Editing a nanobody against an anti-sigma factor antagonist

The target is an anti-sigma factor antagonist from Streptomycetaceae: MSTLGINVSEAPPRTTIALTGELDLETCPQVTTVTDELRLRGTTLRVDLSGVTFIGSTSLNMLLSLRLRAEAEGGTLELTGLQHQAERVLALTGTRDLFRILPSVPPVAPGVVGACC

The starting nanobody, numbered sequentially rather than by an antibody scheme, is: DVQLVESGGGLVNPGGSLRLSCAASGRTSSITLMGWFRQAPGKEREFVVAIFSTGITLDAVSLEGRFTISRDNAKNTVYLQINSLRPEDTAVYYCASADRPSGLPRSYEDLFDYWGQGTLVTVSS

Co-folded model of the target and the binder:
Amino acid sequence: MSTLGINVSEAPPRTTIALTGELDLETCPQVTTVTDELRLRGTTLRVDLSGVTFIGSTSLNMLLSLRLRAEAEGGTLELTGLQHQAERVLALTGTRDLFRILPSVPPVAPGVVGACC
Amino acid sequence: DVQLVESGGGLVNPGGSLRLSCAASGRTSSITLMGWFRQAPGKEREFVVAIFSTGITLDAVSLEGRFTISRDNAKNTVYLQINSLRPEDTAVYYCASADRPSGLPRSYEDLFDYWGQGTLVTVSS
């Protein structure tokens, strides 16, 4: 049975949705239910896929629909945290150019930035 | 240099089904996406469904799964199966294609480069 965790973090002008688990026919509607409650005007919606090890047709359909809705409402959508399988799916389908995808960012050493000064 | 020809439109009863076809010709080897739009009288053209050459599909959620796209790669043809037809499905249906969508499209229409002439579907009321 598929399960999905959804965490929403708001730090205007950005809203981040972190997804953990499986994105498939059973779980994508849960994401849509959450995003239907969001006001996207003037915001950047970041979808963090770092906890998602598998995507397919249903996930791509949901993500593109969400991106186009964000554009229609006057916001934007970004993807981050794509794992290897997701990167391969986007490359093989030729759909990578349909999304704004953030580059991978190395972990920031936790004590260096905050502790030093 | 891509030509798209729709066929299969006509008059149908409510609750019926209809299959539209769109045959591509010309420089078809570069087509990566084919799809369907519709425009009802007095309305803006709206996205219905599309399929990538990989088999990945895009659906307009508002149409509740009554519209199914399929493709025959050997014939460079896509089909639109419309089930449970309603009077509000009356529209001109347009086929569209894209060689390689890019550039962060702002709408479904921005995905597509070439358009057919359209075929009329009338659902009796």
């Amino acid at each position: 049975m598929s399960t999905l965790g959804i965490n929403v973090s708001e730090a205007p002008p950005r809203t981040t949705i972190a997804l953990t688990g499986e994105l498939d026919l059973e779980t994508c509607p849960q994401v849509t239910t959450v995003t239907d409650e969001l006001r996207l005007r003037g915001t950047t919606l970041r979808v963090d896929l770092s906890g998602v090890t598998f995507i397919g047709s249903t996930s791509l359909n949901m993500l593109l629909s969400l991106r186009l809705r964000a554009e229609a409402e006057g916001g934007t959508l970004e993807l981050t945290g794509l794992q290897h399988q997701a990167e391969r799916v986007l490359a093989l389908t030729g759909t990578r150019d349909l999304f704004r995808i953030l580059p991978s960012v190395p972990p920031v050493a936790p004590g260096v930035v905050g502790a030093c000064c | 240099d891509v030509q798209l020809v729709e066929s299969g439109g006509g008059l149908v009863n409510p609750g019926g089904s209809l299959r539209l076809s769109c045959a591509a010709s010309g420089r078809t080897s570069s087509i990566t996406l084919m799809g369907w739009f519709r425009q009802a009288p007095g309305k803006e053209r709206e996205f219905v469904v599309a399929i990538f050459s990989t088999g990945i599909t895009l659906d307009a959620v508002s149409l509740e799964g009554r519209f199914t796209i399929s493709r025959d790669n050997a014939k460079n043809t896509v089909y639109l199966q419309i089930n449970s037809l309603r009077p509000e499905d009356t529209a001109v249906y347009y086929c569209a294609s894209a060689d390689r969508p890019s550039g962060l499209p702002r709408s479904y229409e921005d995905l597509f480069d070439y358009w057919g002439q359209g075929t009329l579907v009338t659902v009796s009321s």

Every structure and binding outcome here comes from computation rather than experiment.

The first candidate changes arginine 100 to tyrosine and tyrosine 108 to arginine in the binder's CDR3, and we'd expect far weaker binding than the starting design's. Before the edits, Arg100 only grazes target Asp97, while Tyr108 hydrogen-bonds to target Ser65 and rests against Leu68. The variant cannot be placed reliably on the target. Losing the tyrosine's contacts is a plausible cause, but the two edits cannot be separated.

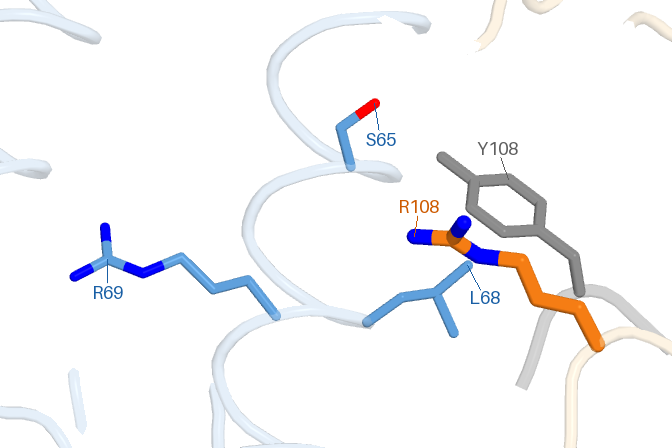
Tyrosine 108 to arginine is laid onto the earlier design's pose, with the old side chain gray, the new one orange, and target Ser65, Leu68 and Arg69 blue. Here and below, any dashes link polar atoms that lie close in one sampled model; the text follows the consensus of the predictions, so the two can differ.

With leucine 104 to glycine in CDR3, the complex is predicted to form far less readily. The leucine lies against target Phe99 and Arg100, and without it no dependable binding mode emerges. Glycine removes that hydrophobic surface and probably loosens the loop too.

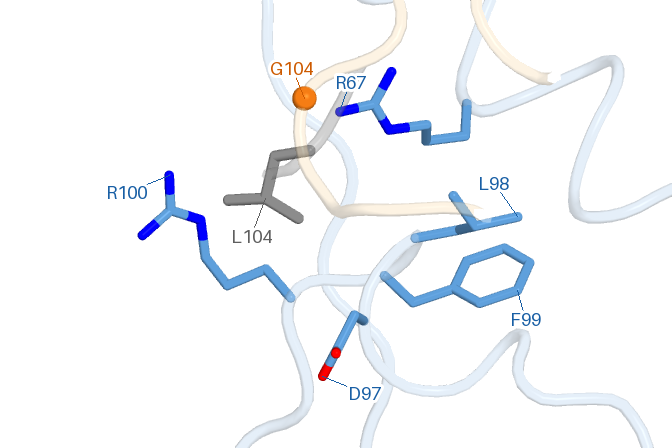
Leucine 104 to glycine is shown with target Arg67, Asp97, Leu98, Phe99 and Arg100.

Changing threonine 54 to tyrosine in CDR2 together with proline 105 to tyrosine in CDR3 comes out worse than the running best in the prediction. Thr54 touches target Thr93, while Pro105 meets target Leu98 and makes a backbone hydrogen bond to Arg67. The new arrangement is uncertain; either large ring could be hard to accommodate.

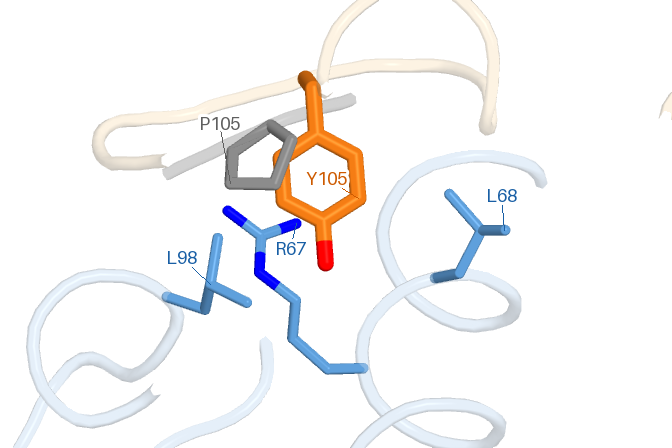
Proline 105 to tyrosine is shown with target Arg67, Leu68 and Leu98.

For proline 105 to aspartate alone, the result is a large loss in predicted binding. One might imagine a salt bridge to target Arg67, but the model finds no convincing complex. A charge probably sits poorly beside target Leu98, and the loop also gives up proline's rigidity. The starting design remains the running best.

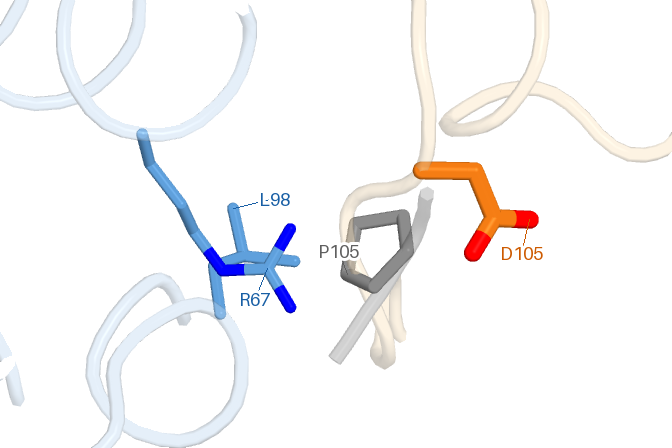
Proline 105 to aspartate appears beside target Arg67 and Leu98.

For isoleucine 56 to phenylalanine in CDR2, we'd expect stronger binding than the running best's. Isoleucine contacts target Ser57 and Thr93; phenylalanine keeps both and reaches Leu60 and Val89 as well. The larger ring seems to cover a hydrophobic patch on the target's helices, outweighing the loss of the hydrogen bond from binder Tyr108 to target Ser65. Phe56 is carried forward.

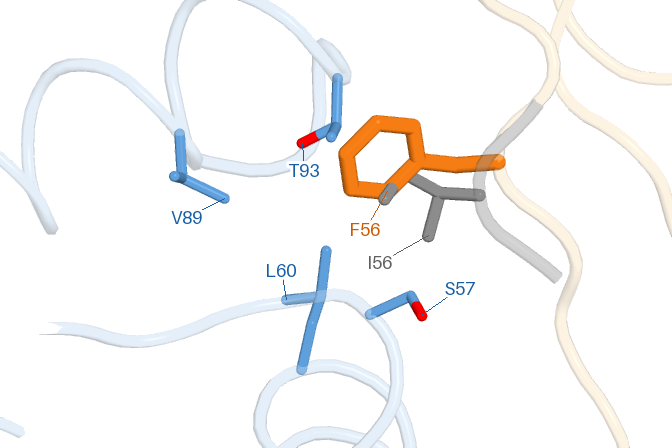
Isoleucine 56 to phenylalanine is shown among target Ser57, Leu60, Val89 and Thr93.

With phenylalanine 52 to tryptophan, also in CDR2, the modelled complex forms about as readily. Phe52 lies against target Thr93 and Thr95, whereas tryptophan touches Thr95 and Leu98, and binder Tyr108 regains its bond to target Ser65. This looks like an even trade between aromatic side chains, and Phe52 stays.

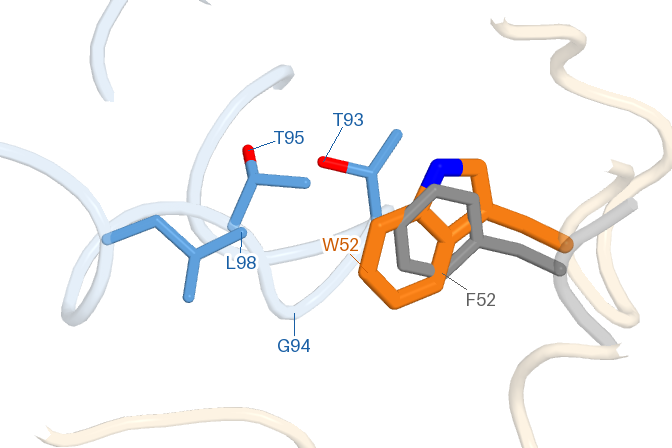
Phenylalanine 52 to tryptophan appears with target Thr93, Gly94, Thr95 and Leu98.

Threonine 32 to asparagine, in CDR1, is computed to be far better than the running best. Threonine has no persistent contact, but asparagine hydrogen-bonds to the backbone of target Thr93, presumably because its amide reaches farther. Elsewhere, binder Thr57 gains a backbone hydrogen bond to target Ser57, binder Arg100 meets target Gly94, and binder Tyr108 bonds to target Asn61, although binder Leu111 leaves target Leu98. The new anchor may help seat the whole interface. Asn32 joins Phe56 in the running best.

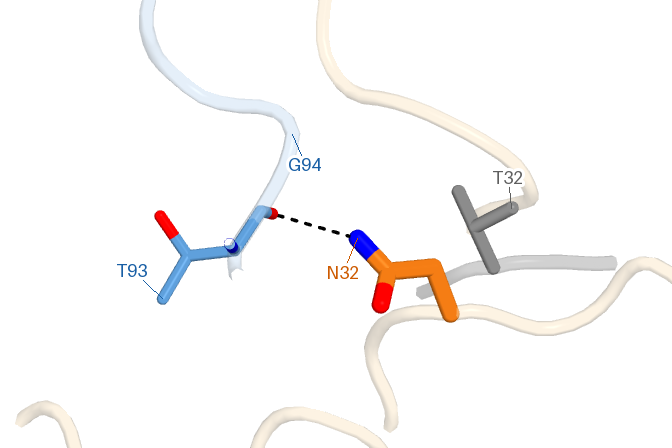
Threonine 32 to asparagine is shown beside target Thr93 and Gly94.

The next candidate changes serine 107 to leucine in CDR3, and the result is a large predicted loss in binding. Serine only brushes target Leu68, and the leucine variant has no trustworthy placement. That faint contact does not explain the loss, though the loop may need something small or polar here.

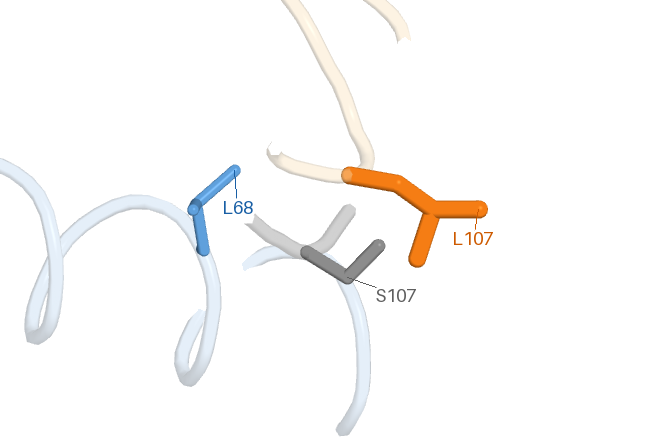
Serine 107 to leucine appears next to target Leu68.

With phenylalanine 52 to proline in CDR2 and serine 102 to alanine in CDR3, we'd expect much weaker binding. Phe52 covers target Thr93 and Thr95, while Ser102 scarcely reaches target Leu98; where their replacements sit is unresolved. Proline removes the aromatic ring and may distort the backbone, but the alanine could also contribute.

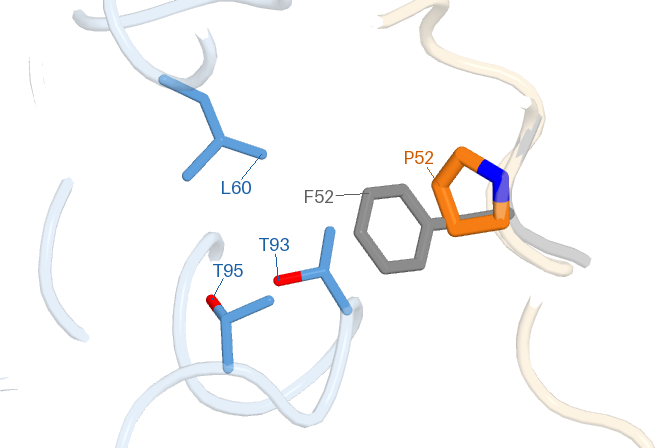
Phenylalanine 52 to proline is laid onto the earlier design's pose, with target Leu60, Thr93 and Thr95.

Upon changing tyrosine 108 to threonine in CDR3, the complex is predicted to form far less readily. In the running best, Tyr108 hydrogen-bonds to target Asn61 and leans on Leu68. The variant settles into no clear orientation. Threonine retains a hydroxyl but is probably too short to do both jobs along this helix.

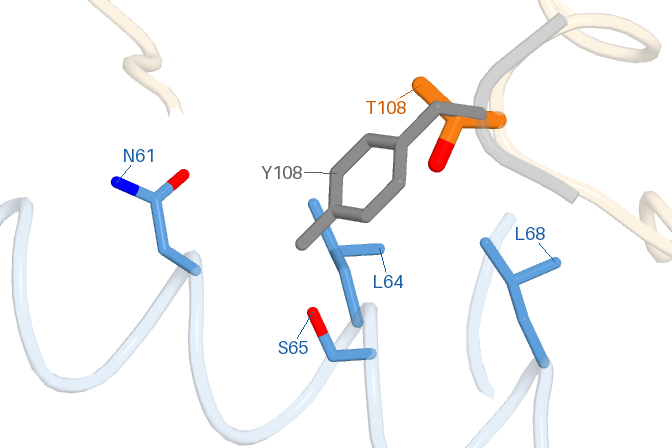
Tyrosine 108 to threonine is shown with target Asn61, Leu64, Ser65 and Leu68.

Proline 101 to threonine, in CDR3, is modelled as far worse than the running best. Proline sits against target Leu98, whereas threonine merely skims Gly94, Asp97 and Leu98. Binder Leu104 picks up target Leu98, Phe99 and Arg100, but the Asn32 hydrogen bond disappears, and binder Thr54 and Phe56 lose target Leu92 and Val89, respectively. A polar side chain may suit Leu98 poorly enough to shift the other loops.

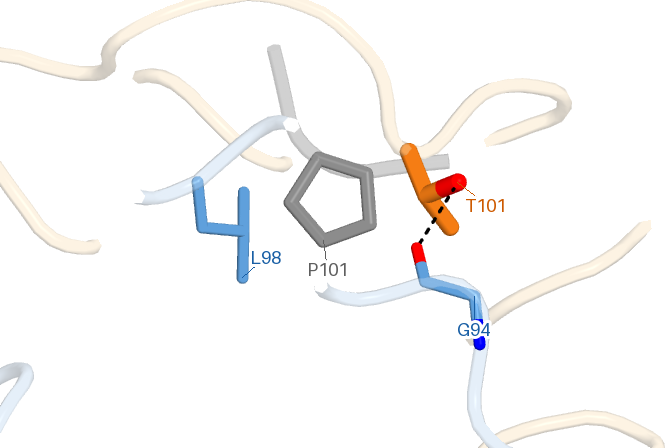
Proline 101 to threonine appears beside target Gly94 and Leu98.

For serine 102 to valine, next along CDR3, predicted binding shows a large loss. Serine lightly touches target Leu98, and valine holds no lasting contact. Binder Leu104 gains target Phe99, but the hydrogen bonds from binder Asn32 and Thr57 are lost, along with Phe56's contact with target Val89. The damage appears indirect, perhaps because a branched side chain reshapes the loop.

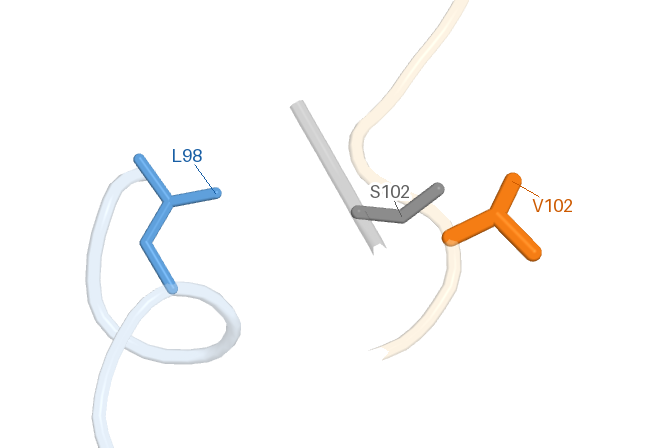
Serine 102 to valine is shown with target Leu98.

For threonine 54 to valine in CDR2 combined with proline 101 to leucine in CDR3, we'd expect stronger binding than the running best's. Val54 keeps threonine's contact with target Leu92 and adds Thr93, while Leu101 takes over proline's place against target Leu98. Binder Phe52 gains target Leu60, and binder Arg100 leaves target Gly94. Both new side chains plausibly suit these leucine-rich surfaces, though neither edit can be credited alone. Proline is evidently dispensable at 101 in this setting, which suggests that threonine's trouble there lies in its polarity or shape. Both edits are carried forward.

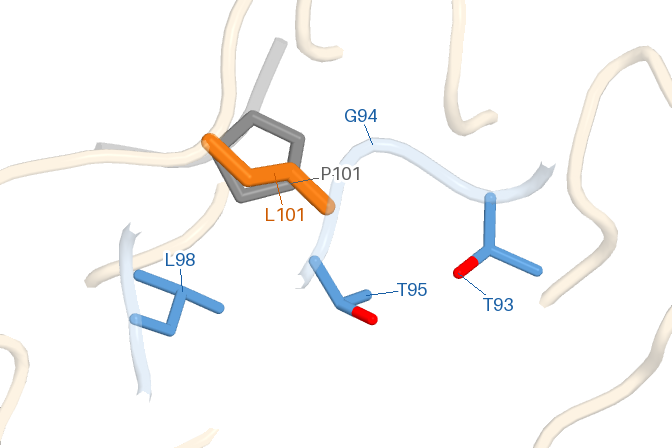
Proline 101 to leucine appears with target Thr93, Gly94, Thr95 and Leu98.

With phenylalanine 56 to leucine in CDR2, the complex is expected to form about as readily. Phenylalanine touches target Gly56, Ser57, Val89 and Thr93, while leucine retains only Gly56 and Thr93. The contacts alone don't explain the tie, but an aromatic ring seems optional in this background. The running best keeps Phe56.

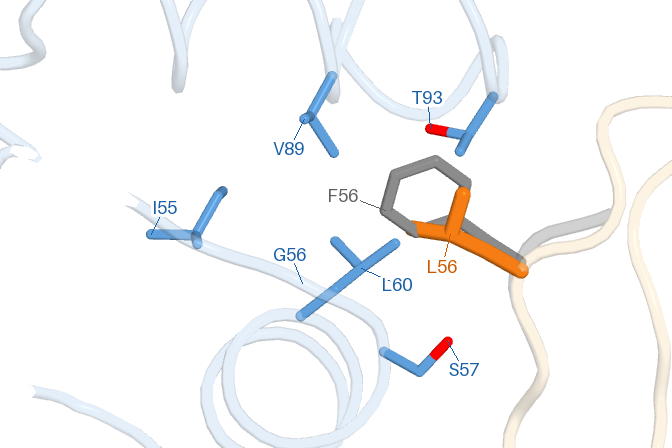
Phenylalanine 56 to leucine is shown among target Ile55, Gly56, Ser57, Leu60, Val89 and Thr93.

Pairing leucine 104 to glycine with proline 105 to methionine in CDR3 gives a worse prediction than the running best. Here Leu104 rests on target Glu71, and Pro105 on target Leu68 and Leu98. Glycine makes only glancing contact with target Arg67 and Glu71, and methionine offers a backbone hydrogen bond to Arg67 in place of proline's packing. Reduced packing and a floppier loop are likely costs, and neither edit is kept.

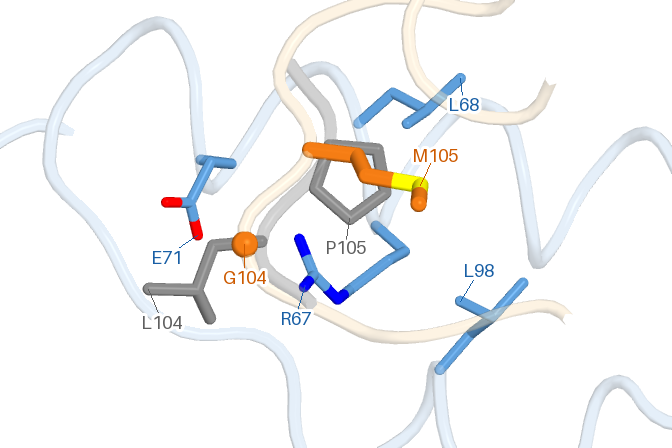
Leucine 104 to glycine and proline 105 to methionine appear with target Arg67, Leu68, Glu71 and Leu98.

The best design overall carries threonine 32 to asparagine, threonine 54 to valine, isoleucine 56 to phenylalanine and proline 101 to leucine. It is predicted to bind far better than the start, with a confidently modelled interface. Its sequence is: DVQLVESGGGLVNPGGSLRLSCAASGRTSSINLMGWFRQAPGKEREFVVAIFSVGFTLDAVSLEGRFTISRDNAKNTVYLQINSLRPEDTAVYYCASADRLSGLPRSYEDLFDYWGQGTLVTVSS

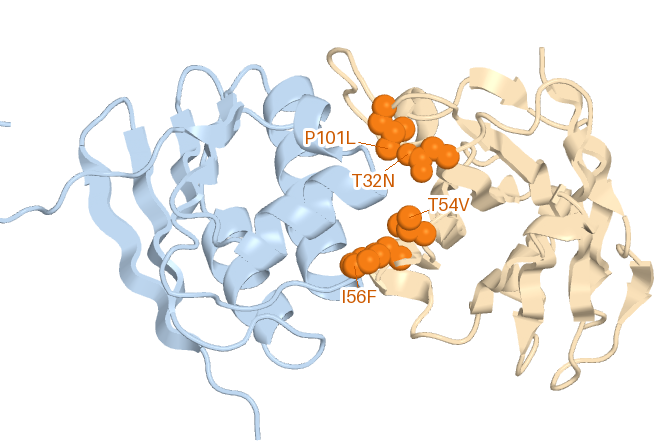
The whole final complex shows the target in pale blue and the binder in pale orange, with side chains that differ from the start as orange spheres.

Against this target, the predictions favor hydrophobic packing supported by well-placed hydrogen bonds. In CDR2, that means an aromatic residue at 52 against target Leu60, Thr93 and Thr95, and phenylalanine or leucine at 56 beside target Thr93. Valine at 54 and leucine at 101 are favored as a pair, facing target Leu92 and Leu98. In CDR1, asparagine at 32, bonded to the target's Thr93 backbone, gives the largest single predicted gain.

Along the target's helix, the models favor tyrosine at binder position 108, spanning target Asn61 and Leu68. They also show backbone hydrogen bonds from binder Thr57 and Asp59 to target Ser57 and Asn61, binder Leu58 against target Asn61 and Leu64, binder Arg106 against target Glu71 and Ala72, and, away from that helix, a salt bridge from binder Arg100 to target Asp97, though no candidate tests these individually.

CDR3 appears least forgiving. The predictions favor keeping its Leu104 and Pro105, along with the small serines at 102 and 107, which seem to matter despite hardly touching the target. They argue against threonine at 101 or 108, glycine at 104, aspartate at 105, and larger hydrophobic side chains in place of either serine, even with a target leucine close by.